# Refining a minibinder against a bacterial cyclophilin-like protein

Target, a bacterial cyclophilin-like domain-containing protein: MQVTIRTAGRSVAVILDDTAIARDFAAFLPLKLELSDYGKVEKIADLPRSLDVAAEAAGYSPATGDVAFYAPWGNLAIFLHEFRYSDGLVRLGRIDAGLDVLAAPGALTVTIEATSVASQTIKGSQT

Starting design, a 63-residue minibinder: NEPPEDPKEQIPFYTELIAELREKLANGEDLSEEEREEIEDEIEYDLLSLRRAIADYEAKNRQ

The two are predicted to dock like this:
């Protein structure tokens, strides 16, 4: 499943994993979020509700471009840098293109929506 | 050399690493500006790791 992050007329492409938690995240879309910095490592935003996490699936070492949920704080995390193993971290997917859109320091208001792959683009003009 | 995965072990690991890096800055007699910046960046990164390890530990110990 593909997701688009939009800000200031620019777009970021995300590919979600085929996992239950990634589908739970997708069920919230569309969202409007304020991303903020966690050092130089990640952009983070609080989610409007907790995702359904499997305890055995938690914990991994994120890579640059990973999109994850951090269960202890209930936030979405987008990694601009690799990070060491975190027990409470659950991967949702990864940035496919446009990570640089998010790289500038400072808070950033975004919308996140399911990618309009043909179906959304043509729904109003089908004949 | 390799960070532990258990939050209980991560906390002292990162605490000691940060202290060592801070000592290196304090005794930085021949550090270039670039070397100094690299150590400062590593300290920031390890402080973020420590904060997350504390949160992971607290979450694990909440019943």
């Amino acid at each position: 499943m593909q997701v688009t992050i939009r800000t200031a007329g620019r777009s970021v492409a995300v590919i979600l994993d085929d996992t239950a938690i990634a589908r739970d995240f997708a069920a919230f879309l569309p969202l409007k979020l304020e991303l903020s910095d966690y050092g130089k490592v990640e952009k983070i935003a609080d989610l409007p509700r907790s995702l359904d996490v499997a305890a055995e699936a938690a914990g991994y070492s994120p890579a640059t471009g990973d999109v994850a949920f951090y269960a202890p704080w209930g936030n979405l995390a987008i990694f601009l840098h690799e990070f060491r193993y975190s027990d409470g971290l659950v991967r949702l997917g990864r940035i496919d293109a446009g990570l640089d859109v998010l790289a500038a320091p400072g808070a950033l208001t975004v919308t996140i929506e399911a990618t309009s792959v043909a179906s959304q683009t043509i729904k109003g003009s089908q004949t | 050399n390799e960070p532990p995965e258990d939050p209980k072990e991560q906390i002292p690991f990162y605490t000691e690493l940060i202290a060592e890096l801070r000592e290196k800055l304090a005794n930085g007699e021949d550090l270039s500006e670039e070397e100094r910046e690299e150590i400062e960046d590593e300290i920031e990164y390890d402080l973020l790791s420590l904060r997350r390890a504390i949160a992971d530990y607290e979450a694990k110990n909440r019943q």

The target site combined aromatic residues (Tyr38, Tyr70, Trp73, Phe83) with charged ones (Lys40, Glu42) and a loop spanning Glu82 to Gly88. The binder laid its second helix across this surface, while its N-terminal loop and first helix met the target's Arg84, Tyr85 and Asp87. All structures and effects on binding described here came from calculation, not from experiment.

Each step started from the working design, the best so far, and was compared with it. Mutated residues always belong to the binder, and the residues they contact belong to the target.

Step 1. The mutations were Glu5 to Leu and Leu48 to Val. Glu5, in the N-terminal loop, rested on Tyr85. Leu48, in the second helix, lay against Tyr38, Gly39, Val41 and Phe83, and its backbone hydrogen-bonded to Tyr38. The pair underperformed in silico and was dropped. Leu5 still met Tyr85, but Val48 kept only Tyr38 and Phe83 and lost the hydrogen bond, while binder Arg52 lost Tyr38 and Ser86. The shorter valine may have filled the patch less well.

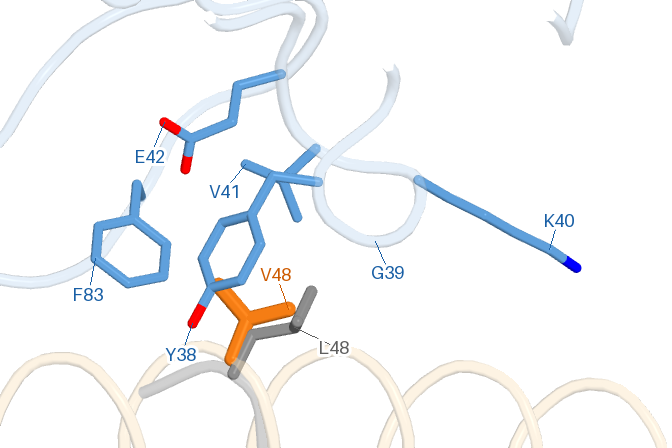
Leu48 to Val near target Tyr38, Gly39, Val41 and Phe83, with the old side chain gray, the new one orange and target residues blue. Only one of the repeated predictions is pictured each time, with dashes for its possible hydrogen bonds; the discussion ignores those that don't recur across predictions.

Step 2. Tyr14 to His was paired with Asp56 to Gln. Tyr14, in the first helix, leaned on Arg84. Asp56, in the second, hydrogen-bonded to Tyr70, Ser86 and the backbone of Asp87 and Gly88. The calculation strongly disfavored the variant and could not place it reliably. A short carboxylate suits closely spaced hydrogen-bond donors, which a longer, neutral glutamine might not satisfy.

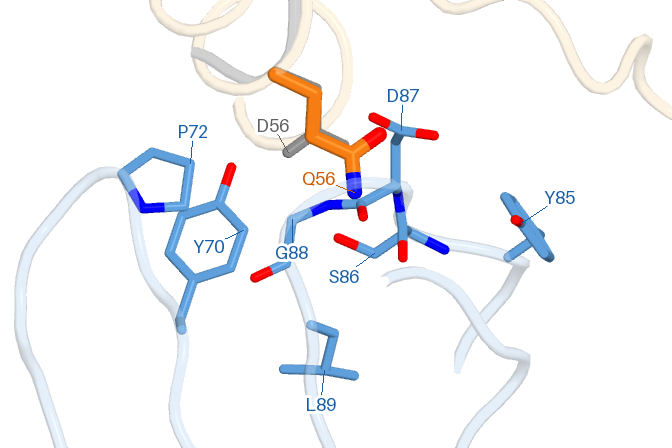
Asp56 to Gln, overlaid on the earlier pose, near target Tyr70, Ser86, Asp87 and Gly88.

Step 3. Arg52 to Trp accompanied Asp56 to Tyr. Arg52, one helical turn from Asp56 and its hydrogen bonds, formed a salt bridge with Glu42 and contacted Tyr38, Tyr70, Phe83 and Ser86. This variant came out far behind in the prediction, with no dependable binding mode. Bulky rings could probably replace neither the salt bridge nor the compact polar network.

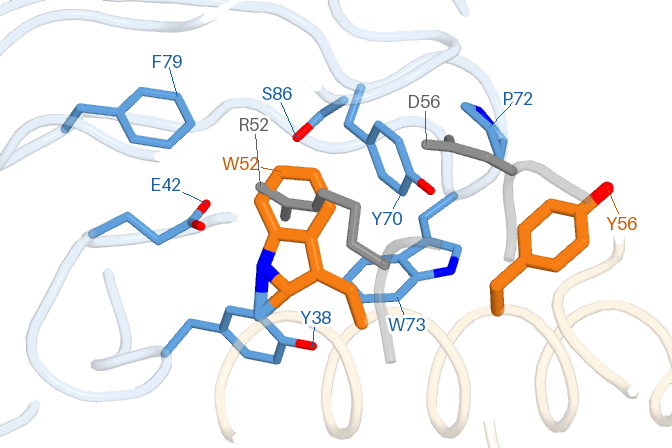
Arg52 to Trp and Asp56 to Tyr among target Tyr38, Glu42, Tyr70 and Ser86.

Step 4. Glu16 to Lys and Leu17 to Asp altered the first helix, where neither residue had a lasting contact with the target. The pair was predicted to boost binding and entered the working design. The new residues also stayed off the target, although binder Ser49 gained a hydrogen bond to Arg84. Any benefit was presumably indirect, and the contacts did not reveal its source.

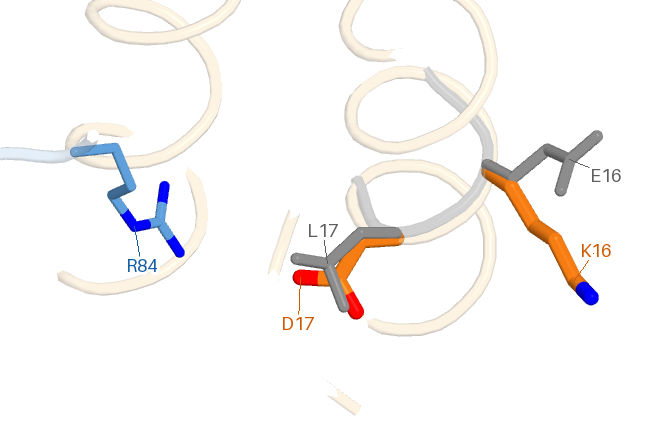
Glu16 to Lys and Leu17 to Asp, shown with target Arg84.

Step 5. Leu48 to Ile was combined with Asp56 to Lys. Leu48 now covered Tyr38, Gly39 and Phe83, and Asp56 still bonded to Tyr70 and the Ser86 to Gly88 stretch. By the model, this variant was far less likely to bind, and its position was uncertain. Lysine cannot accept hydrogen bonds as aspartate does, and isoleucine's branching may also have changed the fit.

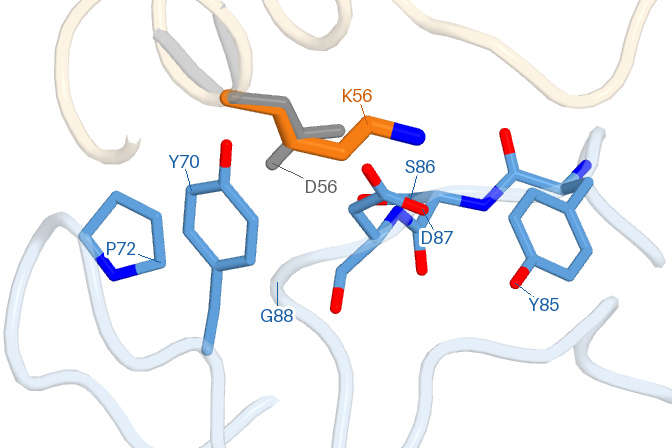
Asp56 to Lys, overlaid on the earlier pose, beside target Tyr70, Ser86, Asp87 and Gly88.

Step 6. Glu44 to Arg, Tyr45 to His and Leu48 to Gly all fell in the second helix. Glu44 grazed Gly39. Tyr45 lay over Val41, Phe83 and Arg84 and hydrogen-bonded to the Glu82 backbone, beside Leu48 on Tyr38. The trio underperformed badly in silico, yielding no trustworthy complex. Shrinking both Tyr45 and Leu48 likely removed nonpolar cover, and glycine tends to destabilize helices.

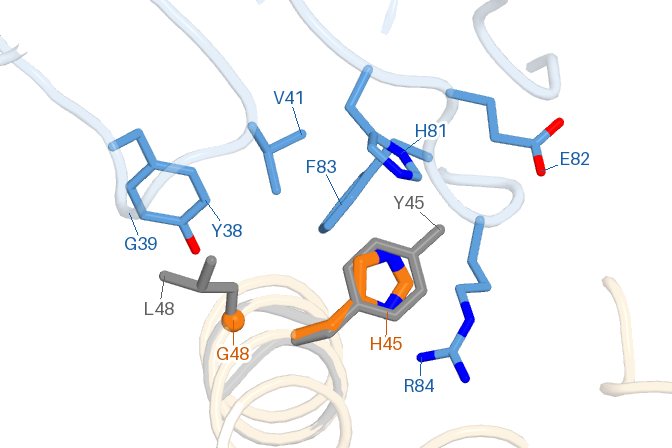
Tyr45 to His and Leu48 to Gly, overlaid on the earlier pose, near target Tyr38, Val41, Phe83 and Arg84.

Step 7. Arg51 to Trp came with Asp56 to Tyr. Arg51, in the second helix, rested against Trp73, and Asp56 held its usual hydrogen bonds. The pair was predicted to diminish binding sharply, and no clear pose emerged. Tyr56 was shared with step 3, making it a suspect, though Trp51 was never assessed separately.

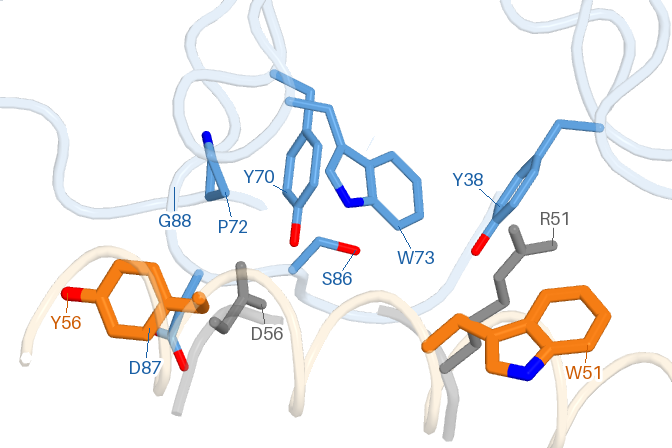
Arg51 to Trp and Asp56 to Tyr near target Tyr70, Trp73, Ser86 and Asp87.

Step 8. Leu48 to Val returned, now with Asp56 to Ser, altering the contacts at Tyr38 and around Ser86. The calculation heavily disfavored the combination and left its placement unresolved. Val48 had retained a pose in step 1, which pointed toward Ser56, although the backgrounds differed. Serine is polar but lacks aspartate's charge and reach.

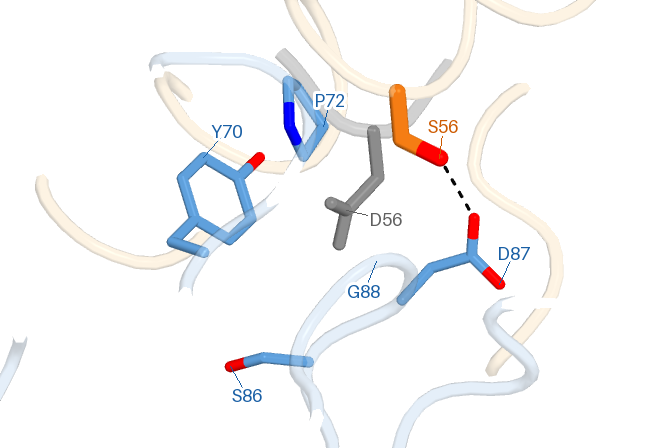
Asp56 to Ser facing target Tyr70, Ser86, Asp87 and Gly88.

Step 9. The mutations were Glu2 to Pro and Pro3 to Tyr in the N-terminal loop, and Glu23 to Ala in the first helix. Only Pro3 met the target, brushing Arg84. The variant came out ahead in the prediction and became the working design. Tyr3 lay against Arg84, while binder Arg52 gained Trp73 and lost Ser86. Aromatic rings pair well with arginine, a plausible explanation, though Pro2 and Ala23 could have helped without touching the target.

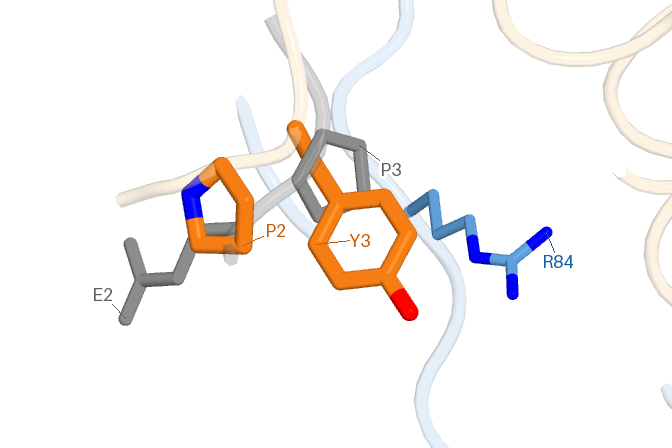
Glu2 to Pro and Pro3 to Tyr, shown with target Arg84.

Step 10. Glu29 to Ala, Glu44 to Asp and Tyr45 to Leu were made together. Glu29 sat in a loop off the interface, Glu44 skimmed Gly39 and Lys40, and Tyr45 covered Val41, Phe83 and Arg84. The result fell far behind in the prediction, without a settled pose. Leucine is hydrophobic but lacks tyrosine's flat ring and hydroxyl, which may have mattered here.

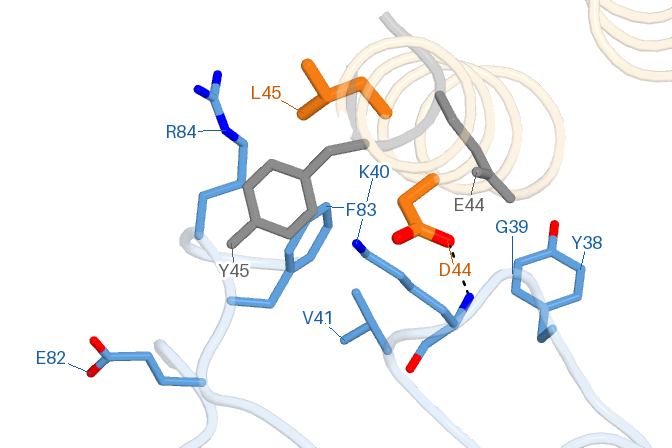
Glu44 to Asp and Tyr45 to Leu near target Gly39, Lys40, Val41, Phe83 and Arg84.

Step 11. Arg22 to Gln joined Ser49 to Ala. Arg22, in the first helix, had no regular target partner, while Ser49, in the second, hydrogen-bonded to Arg84. Predicted binding was essentially unchanged, so the working design stayed. Ala49 still touched Arg84, but binder Tyr45 lost its bond to the Glu82 backbone and binder Asp46 its salt bridge with Arg84. These polar links appeared dispensable.

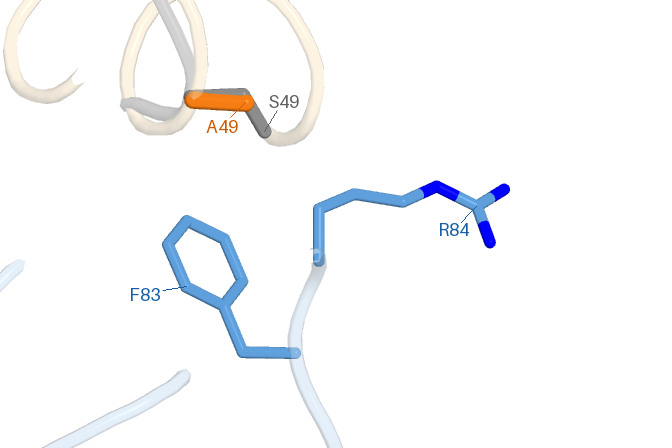
Ser49 to Ala beside target Phe83 and Arg84.

Step 12. Ser49 to Val was tried with Asn61 to Gln. Ser49 bonded to Arg84, and Asn61, near the C-terminus, was off the interface. The pair outperformed the working design in silico and was kept. Val49 nestled against Phe83 and Arg84, while Gln61 remained free. Binder Tyr45 switched its hydrogen bond from the Glu82 backbone to that of Arg84, and binder Tyr14 and Asp46 let go of Arg84. Valine's nonpolar bulk probably helped by reaching Phe83, which alanine had not, though Gln61 may have contributed.

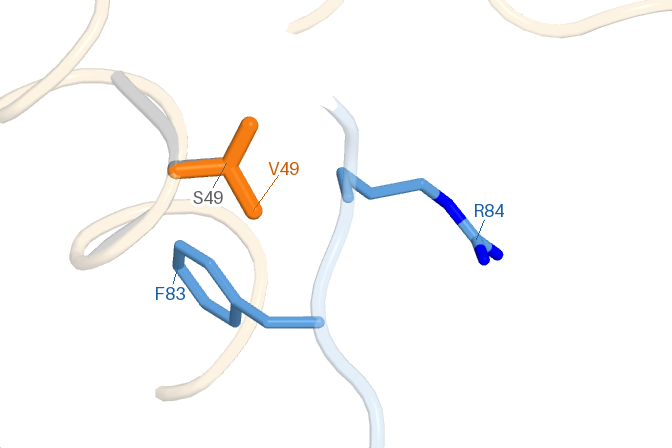
Ser49 to Val beside target Phe83 and Arg84.

Step 13. Tyr3 to Trp, Asp41 to Glu and Leu48 to Glu came together. Tyr3 by now also hydrogen-bonded to Arg84, Asp41 in the second helix formed a salt bridge with Lys40, and Leu48 covered Tyr38, Gly39 and Phe83. The model rated this variant much less likely to bind and found no convincing arrangement. Placing a charge against aromatic rings at position 48 was the likeliest cost.

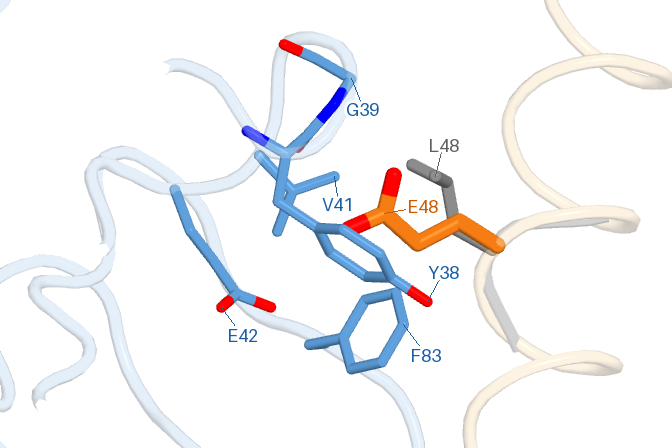
Leu48 to Glu, overlaid on the earlier pose, near target Tyr38, Gly39, Glu42 and Phe83.

Step 14. Tyr45 to Phe was paired with Arg52 to Met. Tyr45 hydrogen-bonded to the Arg84 backbone, and Arg52 paired with Glu42 while lying among Tyr38, Tyr70 and Trp73. A steep drop in binding was predicted, and the pose was doubtful. Both replacements kept nonpolar bulk but removed a polar group, suggesting that the hydroxyl, the charge or both mattered.

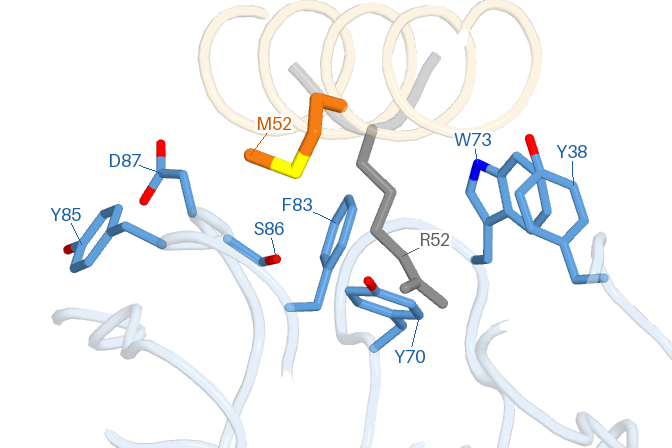
Arg52 to Met among target Tyr38, Tyr70 and Trp73.

Step 15. Tyr45 to Thr accompanied Ala55 to Arg. Tyr45 spanned Val41, Phe83 and Arg84, while Ala55, farther along the second helix, sat against Tyr70 and Trp73. The variant greatly underperformed in silico and could not be positioned with confidence. Threonine was probably too short to stand in for tyrosine, and arginine may have crowded the rings beside position 55.

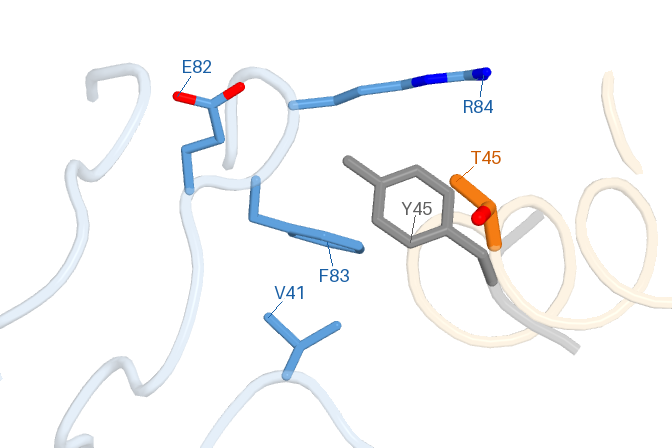
Tyr45 to Thr near target Val41, Phe83 and Arg84.

Step 16. Glu5 to His and Leu48 to Phe changed the residues touching Tyr85 and the Tyr38 patch, respectively. The pair was strongly disfavored by the calculation, with no reliable complex to inspect. A rigid ring may not have fitted the space that leucine occupied, although His5 could have shared the blame.

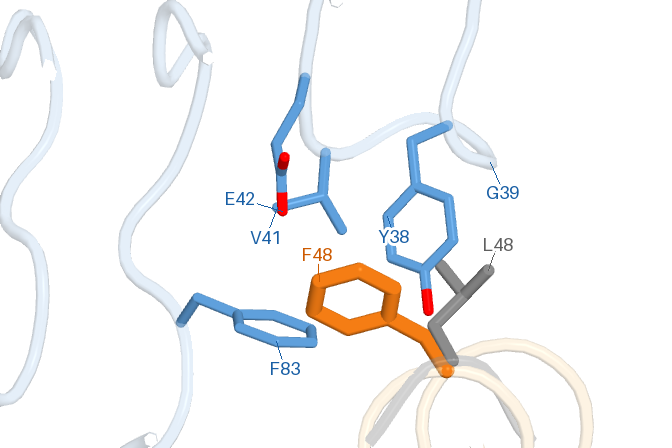
Leu48 to Phe, overlaid on the earlier pose, near target Tyr38, Gly39 and Phe83.

Step 17. Leu48 to Tyr was combined with Ala55 to Ile. Leu48 lay against Tyr38, Gly39 and Phe83, and Ala55 against Tyr70 and Trp73. The design came out far behind in the prediction, its binding mode undetermined. Both mutations added bulk where the helix already met the target, so crowding was a reasonable guess.

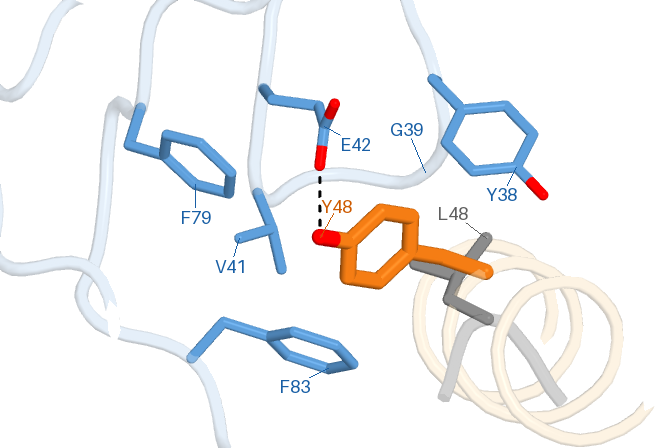
Leu48 to Tyr near target Tyr38, Gly39, Val41 and Phe83.

Step 18. The mutations were Glu5 to Asp and Arg52 to Lys. Glu5 rested on Tyr85, and Arg52 linked Glu42 with the surrounding aromatic residues. Although both charges were conserved, the pair was predicted to diminish binding greatly and gave no credible pose. Lysine lacks arginine's flat guanidinium group, which can lie against rings while forming a salt bridge. The shorter Asp5 may also have hurt.

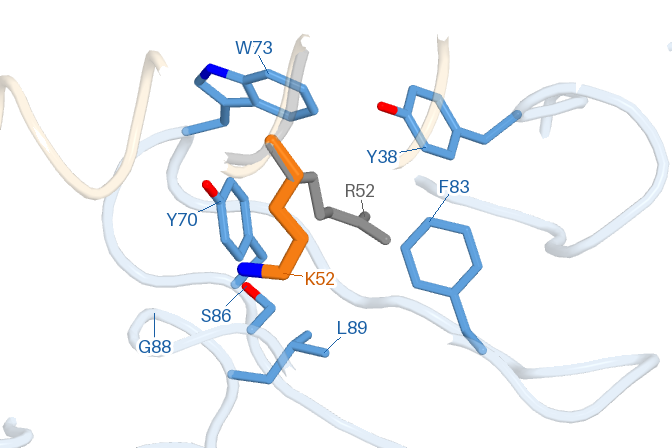
Arg52 to Lys, overlaid on the earlier pose, near target Tyr38, Tyr70 and Trp73.

The best design was the one from step 12, carrying Glu2 to Pro, Pro3 to Tyr, Glu16 to Lys, Leu17 to Asp, Glu23 to Ala, Ser49 to Val and Asn61 to Gln. It far outperformed the start in silico, and its interface was predicted with confidence.

Final design: NPYPEDPKEQIPFYTKDIAELRAKLANGEDLSEEEREEIEDEIEYDLLVLRRAIADYEAKQRQ

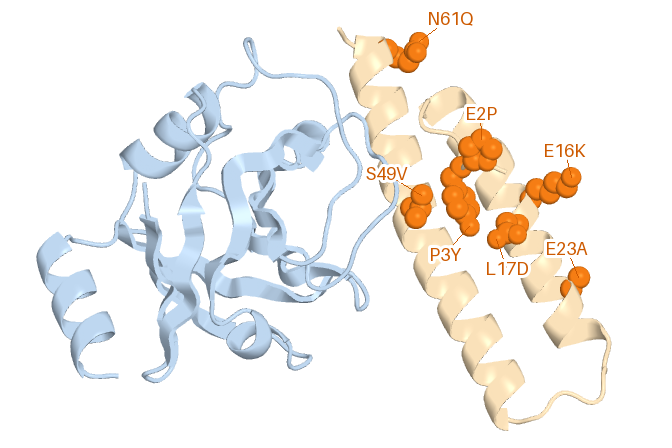
The final complex, with the target pale blue, the binder pale orange and side chains that differ from the start as orange spheres.

Against this target, the predictions favored keeping the core of the binder's second helix: tyrosine at 45 over Val41, Phe83 and Arg84; leucine at 48 against Tyr38; arginine at 52 between Glu42 and the aromatic rings; a small residue at 55 beside Tyr70 and Trp73; and aspartate at 56 bonding to Tyr70 and the Ser86 to Gly88 stretch. Binder Asp41 and Lys60 supplied flanking salt bridges to Lys40 and Asp87. The favored additions included an aromatic residue at 3 against Arg84 and a modest hydrophobic one at 49 reaching Phe83, along with changes off the interface that the contacts did not explain.

Every mutation came with others, so these preferences remain inferences. The calculations argued against resizing or charging position 48, enlarging position 55, and replacing Tyr45, Arg52 or Asp56, even with a close chemical relative.